Q: A tyrosine flanked by leucines marks this site on the DNA-directed RNA polymerase sigma-70 factor from Robertmurraya, and the binder is a nanobody.

Target: MTTNEQLVIKAIAGNEAAFIELMKMYKIDLYKTGLSFFKNEEEALEAIQEVTYRAYKSIRKIKEPAYFKTWLMRIMINYCQDQLKKKKREVLNEDYIQAQGVSESHSALEIEDVLQSLDSRSRELLTLKYLHGLKIKEIAYAMDCPEGTIKTWLHKALQEMRSKFSEEGEN

Starting nanobody: EVQLVESGGGLVQAGGSLGLSCSASGLLEIALYMGWYRQAPGKQREFVARITSQGNTKYADTVKGRFTISRDNAKNTVYLQMNSLKPEDTAVYYCSSYTLFFGNYWGQGTLVTVSS

Predicted structure:
């Protein structure tokens, strides 16, 4: 049983010091997730505060302490995606100029723009697997899906990312 | 988690040719494209060429028509064929891999010296 699993078990039992330690251990991962979605430090920090509160209220629902990281990152990702949906509705009522400079010759079209063009499931899977290094079985457990399904969805998400970075080039 | 090893650098006379290669290993599924950059003494690193997994290429204006980037997906190797070399092409050439979430990974570099 890992040190993190022991802390999760204590936090489930109501130990607040254990919960605080867990959140400190994952603060950088939460911050990286927030920056990936919002491209804004203040919004990422606000997201960490809200996700900490949601995790505190829900930690007793965890059935498998070994998968705590996946559980926490999914709360963060869901929060981020919900916030982006709210922003998208607000923008539809206003005229906005698209960001300039995202299509350079070597394709510096920012990964964040391409990620946002993916459906929510694909973006979540890429974030869990490649930003956070989670294993297929951890993701499959958290999403209540067979491992084969997760593998197939990840493969398609990667193909879409690669396709979007392929541009007609000048030779 | 992406590791890059360049080879093929050396001394060559102006007007000559030289081929570079870059062997890639590690978590290659997150590599979106591979490329070459170069850095001359006292200068900033500059873009030379890149190639996507689907074979699409782009070149810096200063090397178009003289340099050709290619790849062998089976060997995970990217090549830079440099023709009609000029003294201003003298630089350390770095292989790069642009990746999902983690930006560019870089090789150790290989020195190309073009004498006049």
């Amino acid at each position: 049983m890992t040190t993190n699993e022991q802390l999760v078990i204590k936090a489930i039992a109501g130990n607040e010091a254990a919960f605080i330690e867990l959140m400190k251990m994952y603060k950088i991962d939460l911050y990286k997730t927030g920056l990936s979605f919002f491209k804004n430090e203040e919004e990422a920090l606000e997201a960490i505060q809200e996700v900490t509160y949601r995790a505190y209220k829900s930690i007793r629902k965890i059935k498998e302490p070994a998968y705590f990281k996946t559980w926490l990152m999914r709360i963060m990702i869901n929060y981020c995606q919900d916030q982006l949906k709210k922003k998208k509705r607000e923008v539809l009522n206003e005229d906005y100029i698209q960001a300039q400079g995202v299509s350079e010759s070597h394709s510096a079209l920012e990964i964040e723009d391409v990620l946002q063009s993916l459906d929510s499931r694909s973006r979540e899977l890429l974030t869990l697997k490649y930003l956070h290094g989670l294993k297929i079985k951890e993701i499959a457990y958290a999403m209540d899906c067979p491992e084969g399904t997760i593998k197939t969805w990840l493969h398609k998400a990667l193909q879409e990312m690669r396709s979007k970075f392929s541009e007609e080039g000048e030779n | 988690e992406v590791q890059l090893v360049e080879s093929g650098g050396g001394l060559v006379q102006a007007g000559g040719s030289l081929g570079l290669s870059c062997s890639a290993s590690g978590l290659l599924e997150i590599a979106l494209y591979m490329g070459w950059y170069r850095q001359a003494p006292g200068k900033q690193r500059e873009f030379v060429a890149r190639i996507t997994s689907q074979g699409n290429t782009k070149y810096a204006d200063t090397v178009k028509g003289r340099f050709t980037i290619s790849r062998d997906n089976a060997k995970n190797t990217v090549y830079l064929q440099m023709n009609s070399l000029k003294p201003e092409d003298t630089a350390v050439y770095y292989c790069s891999s642009y990746t999902l979430f983690f930006g560019n990974y870089w090789g150790q570099g290989t020195l190309v010296t073009v004498s006049s």

What meets that tyrosine?

A: Binder Glu29, Ile30, Leu100, Phe101 and Phe102 all touch it. It is target Tyr130, with each chain numbered sequentially rather than by an antibody scheme. Every structure and binding effect here is a computed estimate, not a measurement.

Q: Would p.Tyr33Ala/p.Ser53Thr outcompete the starting nanobody? In CDR1, Tyr33 rests on target Phe165, while Ser53 in CDR2 grazes target Arg162.

A: Yes, it is predicted to, and it becomes the baseline. Both replacements keep those contacts. Binder Thr52 now reaches Phe165, while binder Tyr98 loses it and target Ile111. Removing a bulky ring may let the loops settle differently, though neither change is tested alone.

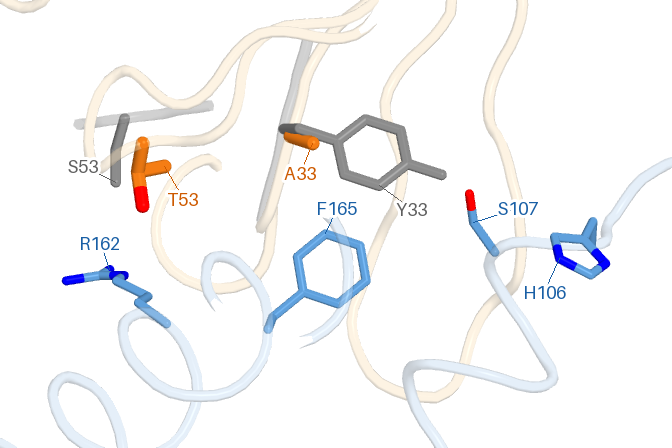
The p.Tyr33Ala/p.Ser53Thr changes near target Arg162 and Phe165, with old side chains gray, new ones orange and target residues blue. Each close-up shows one of several predicted models, with close polar atoms joined by dashes; the text follows the consensus of the predictions, so the two can differ.

Q: Gain, loss or no change from p.Leu100Arg/p.Phe101Leu in CDR3? Leu100 touches target Leu115, Leu126 and Met161; Phe101 covers target Leu115, Leu126, Thr127, Tyr130 and Leu131.

A: A large predicted loss, with no reliable binding arrangement. Putting a charge among greasy side chains and shrinking the neighboring ring could both contribute.

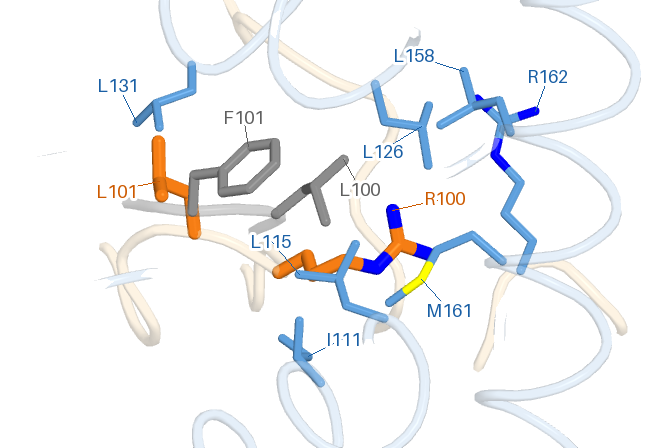
The p.Leu100Arg/p.Phe101Leu variant overlaid on the earlier pose, near target Leu115, Leu126 and Met161.

Q: If I introduce p.Ile30Leu/p.Phe101Leu, does binding go down? Ile30 in CDR1 leans on target Tyr130, beside Phe101.

A: Yes, predicted binding drops sharply, and the nanobody's placement is uncertain. No charge is added this time, so suspicion falls on the shared loss of Phe101's ring.

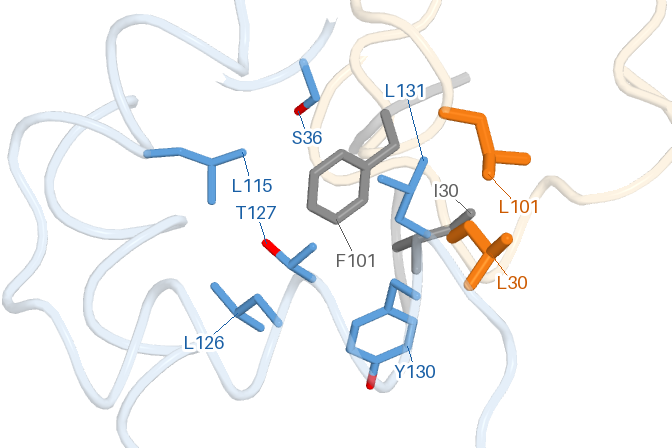
The p.Ile30Leu/p.Phe101Leu changes beside target Tyr130 and Leu131.

Q: Would p.Ile30Val/p.Phe102Met beat the baseline? Both original residues touch target Tyr130, and Phe102 in CDR3 also touches target Leu131.

A: Plausibly not; they are predicted to be evenly matched, so the baseline stays. Val30 still meets Tyr130, while Met102 only brushes it. Valine preserves isoleucine's branching, and the ring at 102 seems dispensable.

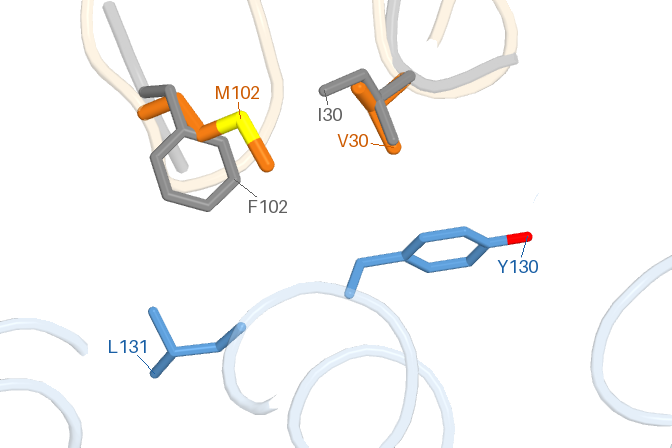
The p.Ile30Val/p.Phe102Met changes beside target Tyr130 and Leu131.

Q: Gain, loss or no change from p.Asn56Lys/p.Tyr98Leu? Asn56 in CDR2 skims target Ser166, and Tyr98 in CDR3 now lies against target Ser107.

A: A predicted gain, making this the baseline. Lys56 reaches target Asn171, and Leu98 contacts target Ser107, Ile111 and Phe165. Binder Arg50 also meets Phe165, while binder Phe102 leaves target Tyr130. Compact, nonpolar leucine may fit this patch better, but lysine could share the credit.

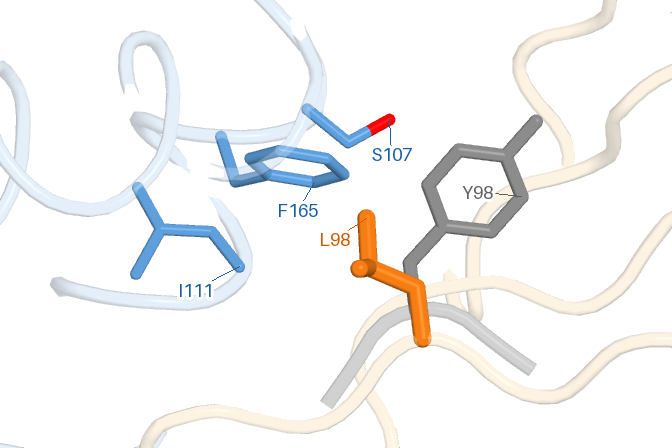
The p.Tyr98Leu change among target Ser107, Ile111 and Phe165.

Q: Does binding fall with p.Lys58Asn/p.Thr99Ile? Lys58 in CDR2 forms a salt bridge with target Glu110 and touches target Gly169; Thr99 in CDR3 grazes target Ile111.

A: No, it is expected to hold steady, and the baseline stands. Asn58 loses the bridge and only skims Gly169, while Ile99 still grazes Ile111. Binder Leu100 leaves target Leu126, but binder Lys56 pairs with target Glu170, perhaps compensating.

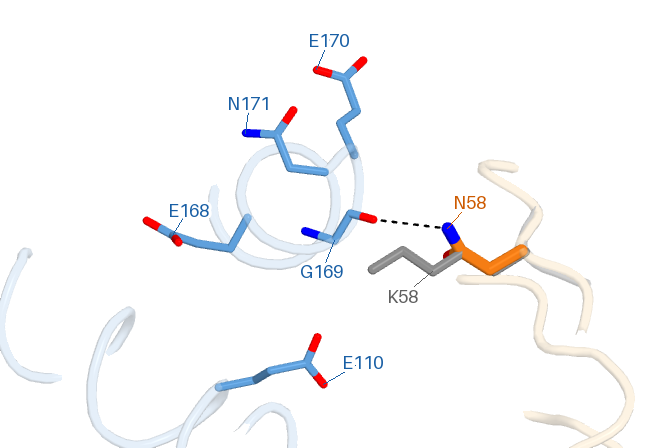
The p.Lys58Asn change near target Glu110 and Gly169.

Q: Would p.Thr52His/p.Phe101Ile outcompete the baseline? Thr52 in CDR2 touches target Phe165 and hydrogen-bonds to target Ser166. Phe101 now covers target Leu126, Thr127, Tyr130 and Leu131.

A: No, it is predicted to lose heavily, with no dependable docking. Histidine may crowd threonine's spot, and isoleucine lacks phenylalanine's broad, flat face.

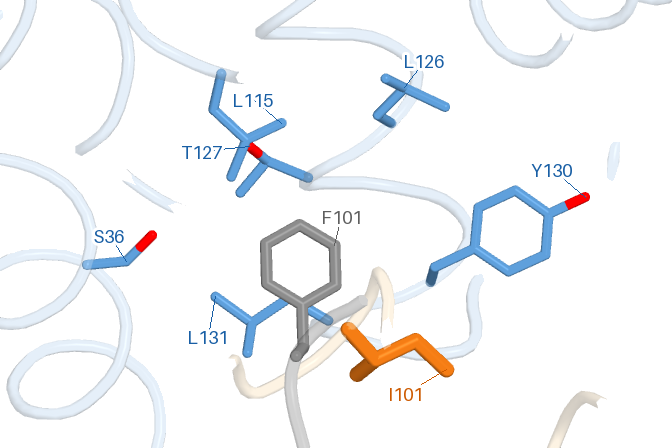
The p.Phe101Ile change near target Leu126, Thr127, Tyr130 and Leu131.

Q: Gain, loss or no change from p.Glu29Tyr/p.Gln54Trp? Glu29 in CDR1 hydrogen-bonds to target Tyr130 and, through a backbone link, to target Arg162. Gln54 in CDR2 lies on target Ser163 and Ser166.

A: A large predicted loss, leaving the complex poorly defined. Tyrosine may disrupt the bond to Tyr130, or tryptophan may be too bulky against the serines' helix.

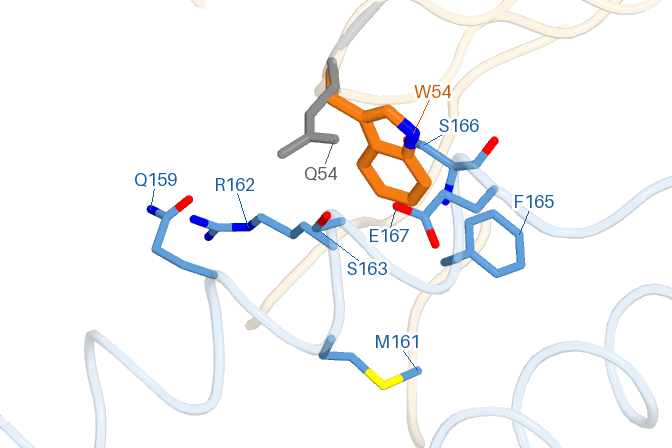
The p.Gln54Trp change overlaid on the earlier pose, near target Ser163 and Ser166.

Q: If I introduce p.Phe101Ile/p.Phe102Tyr, does binding go down? Phe101 spans its patch around target Tyr130, and Phe102 touches only target Leu131.

A: Yes, it drops steeply in the prediction. Ile101 keeps Tyr130 and Leu131 but loses target Leu126 and Thr127. Tyr102 keeps Leu131 and hydrogen-bonds to Tyr130's backbone, while binder Glu29 gains target Leu158 and binder Trp106 gains target Glu104. These additions apparently cannot make up for the missing ring's reach.

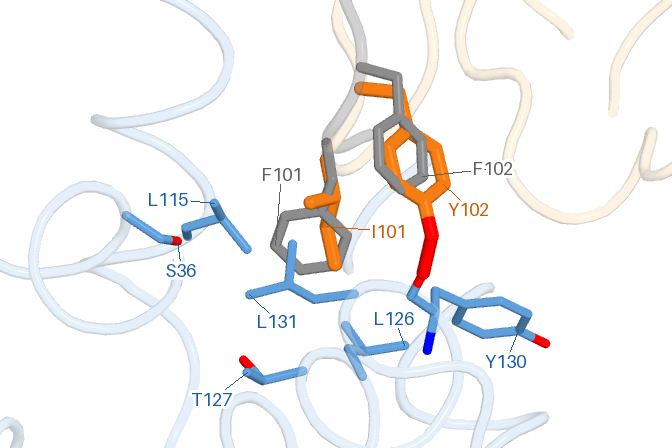
The p.Phe101Ile/p.Phe102Tyr changes near target Leu126, Tyr130 and Leu131.

Q: Would p.Leu32Phe/p.Phe101Leu beat the baseline? Leu32 in CDR1 nestles against target Ile111, Met161 and Phe165, and Phe101 is the ring beside target Tyr130.

A: No, it is expected to fall far behind, with no trustworthy placement. Phe32 might overfill its space, but the other variants carrying Leu101 fare as badly without it.

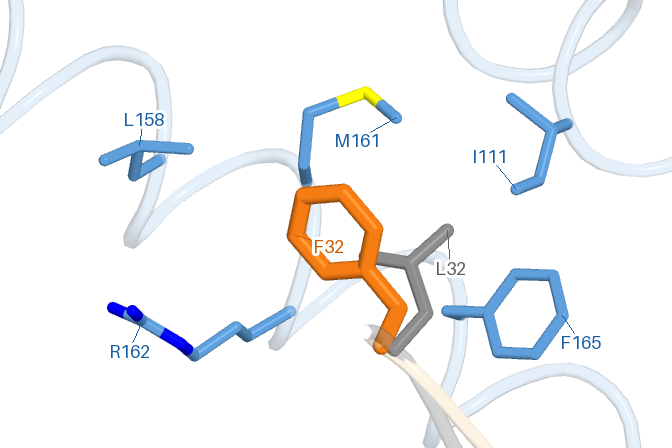
The p.Leu32Phe change among target Ile111, Met161 and Phe165.

Q: Gain, loss or no change from p.Thr57Leu/p.Lys58Arg? Thr57 in CDR2 makes a backbone hydrogen bond with target Asn171, and Lys58 pairs with target Glu110.

A: No real change is predicted, so the baseline remains. Arg58, still positive, keeps the salt bridge, while Leu57 makes no lasting contact. The bond to the target's tail probably contributes little.

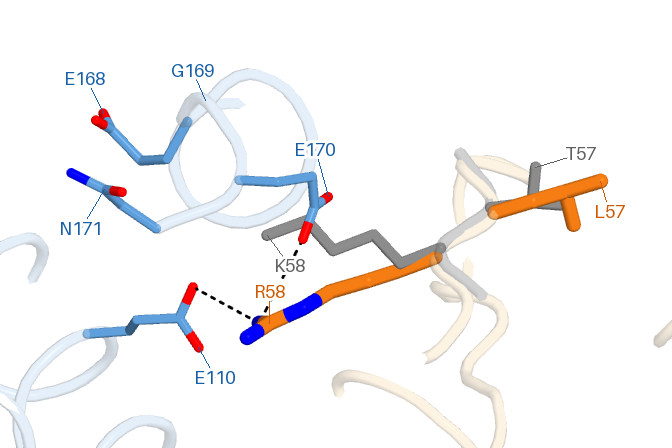
The p.Thr57Leu/p.Lys58Arg changes near target Glu110 and Asn171.

Q: Does binding fall with p.Ile30Leu/p.Phe101Val? Both original side chains press on target Tyr130.

A: Yes, the predicted fall is large, and no convincing pose emerges. Valine is probably too short to span Phe101's patch. Leu30 only appears alongside a Phe101 replacement, so its own effect is unknown.

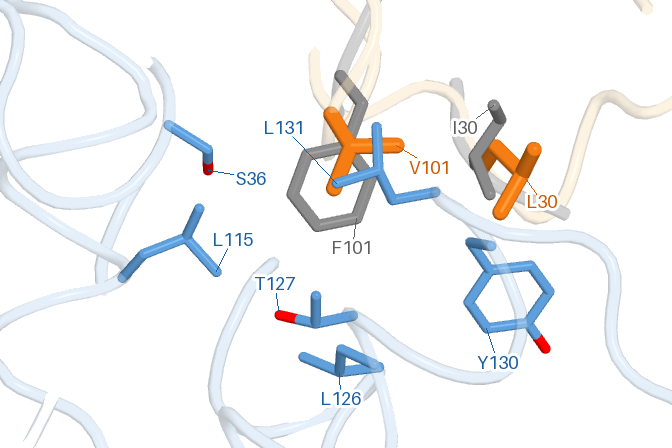
The p.Ile30Leu/p.Phe101Val changes near target Leu126 and Tyr130.

Q: Would p.Thr99Val/p.Leu100Glu outcompete the baseline? Thr99 brushes target Ile111, and Leu100 sits among target Leu115, Leu126 and Met161.

A: No, it is predicted to lose badly, with its position unresolved. Since isoleucine is tolerated at 99, the likelier cause is glutamate's charge in a hydrophobic pocket, this time with Phe101 intact.

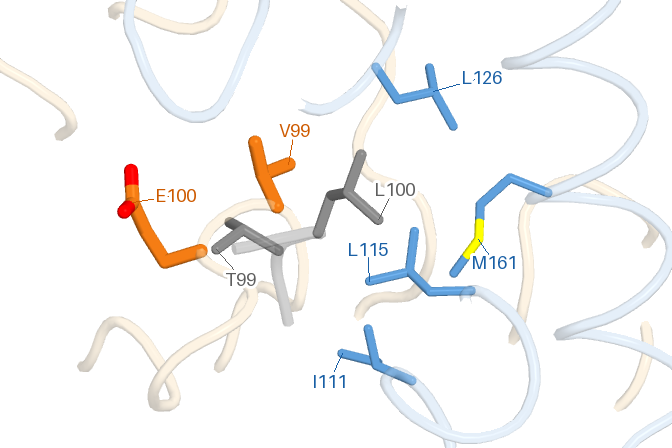
The p.Thr99Val/p.Leu100Glu variant overlaid on the earlier pose, near target Ile111, Leu115, Leu126 and Met161.

Q: Gain, loss or no change from p.Thr57Asp/p.Lys58Ser? Thr57 bonds to target Asn171, and Lys58 contacts target Glu110 and Gly169.

A: Essentially no predicted change, and the baseline holds. Neither new residue keeps a stable contact, which suggests that even the salt bridge is optional, perhaps because water competes for exposed charges.

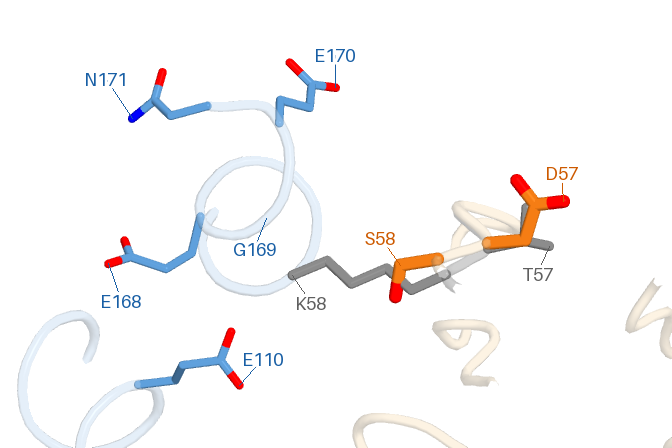
The p.Thr57Asp/p.Lys58Ser changes near target Glu110, Gly169 and Asn171.

Q: If I introduce p.Gln54Leu/p.Lys58Asn, does binding go down? Gln54 rests on target Ser163 and Ser166, and Lys58 bridges to target Glu110.

A: No, modelled binding stays about level, and the baseline is kept. Leu54 touches both serines, while Asn58 just skims target Gly169. A medium-sized side chain seems sufficient at 54, polar or not.

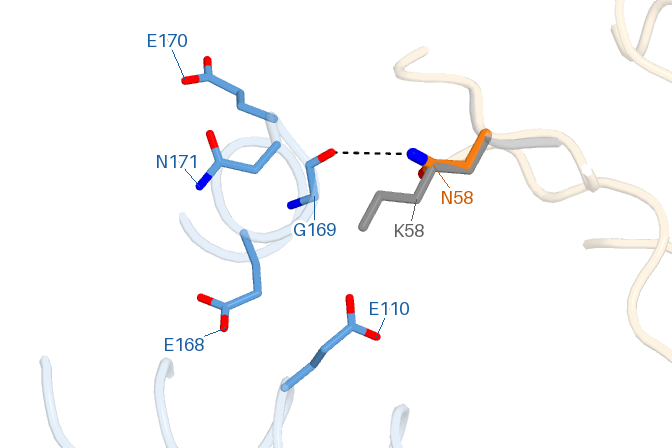
The p.Lys58Asn change beside target Glu110 and Gly169.

Q: Which design comes out best?

A: The one carrying p.Tyr33Ala/p.Ser53Thr/p.Asn56Lys/p.Tyr98Leu. It is predicted to bind far better than the start, with a confidently modelled interface.

Its sequence: EVQLVESGGGLVQAGGSLGLSCSASGLLEIALAMGWYRQAPGKQREFVARITTQGKTKYADTVKGRFTISRDNAKNTVYLQMNSLKPEDTAVYYCSSLTLFFGNYWGQGTLVTVSS

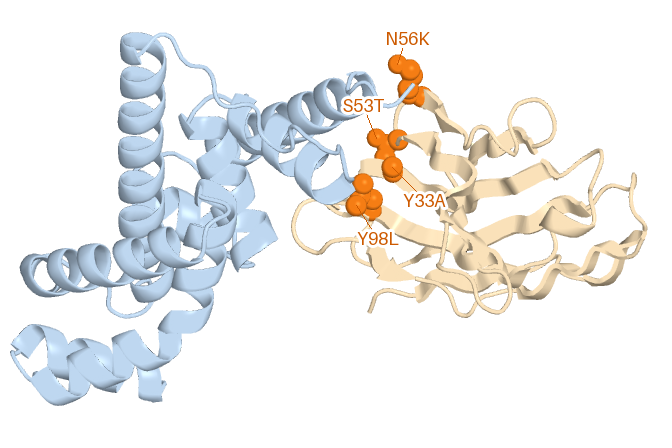
The whole final complex, with the target pale blue, the binder pale orange and side chains that differ from the start as orange spheres.

Q: What does this target want from a binder?

A: The predictions favor nonpolar side chains fitted against its helices. Binder Phe101 spreads its ring over target Leu126, Thr127, Tyr130 and Leu131, and binder Leu100 fills the adjoining pocket. Binder Leu32 and Leu98 cover target Ile111 and Phe165. Around them, the favored arrangement has binder Glu29 hydrogen-bonding to target Tyr130, isoleucine or valine at 30, and small Thr52 against target Ser166. Ala33, Thr53 and Lys56 belong to the improving pairs, while binder positions 57, 58, 99 and 102 look tolerant.

The predictions argue against smaller aliphatic residues at 101 and either charge at 100. Bulky rings at 29, 32, 52 and 54 also warrant caution, though each appears only with another change that could explain the loss.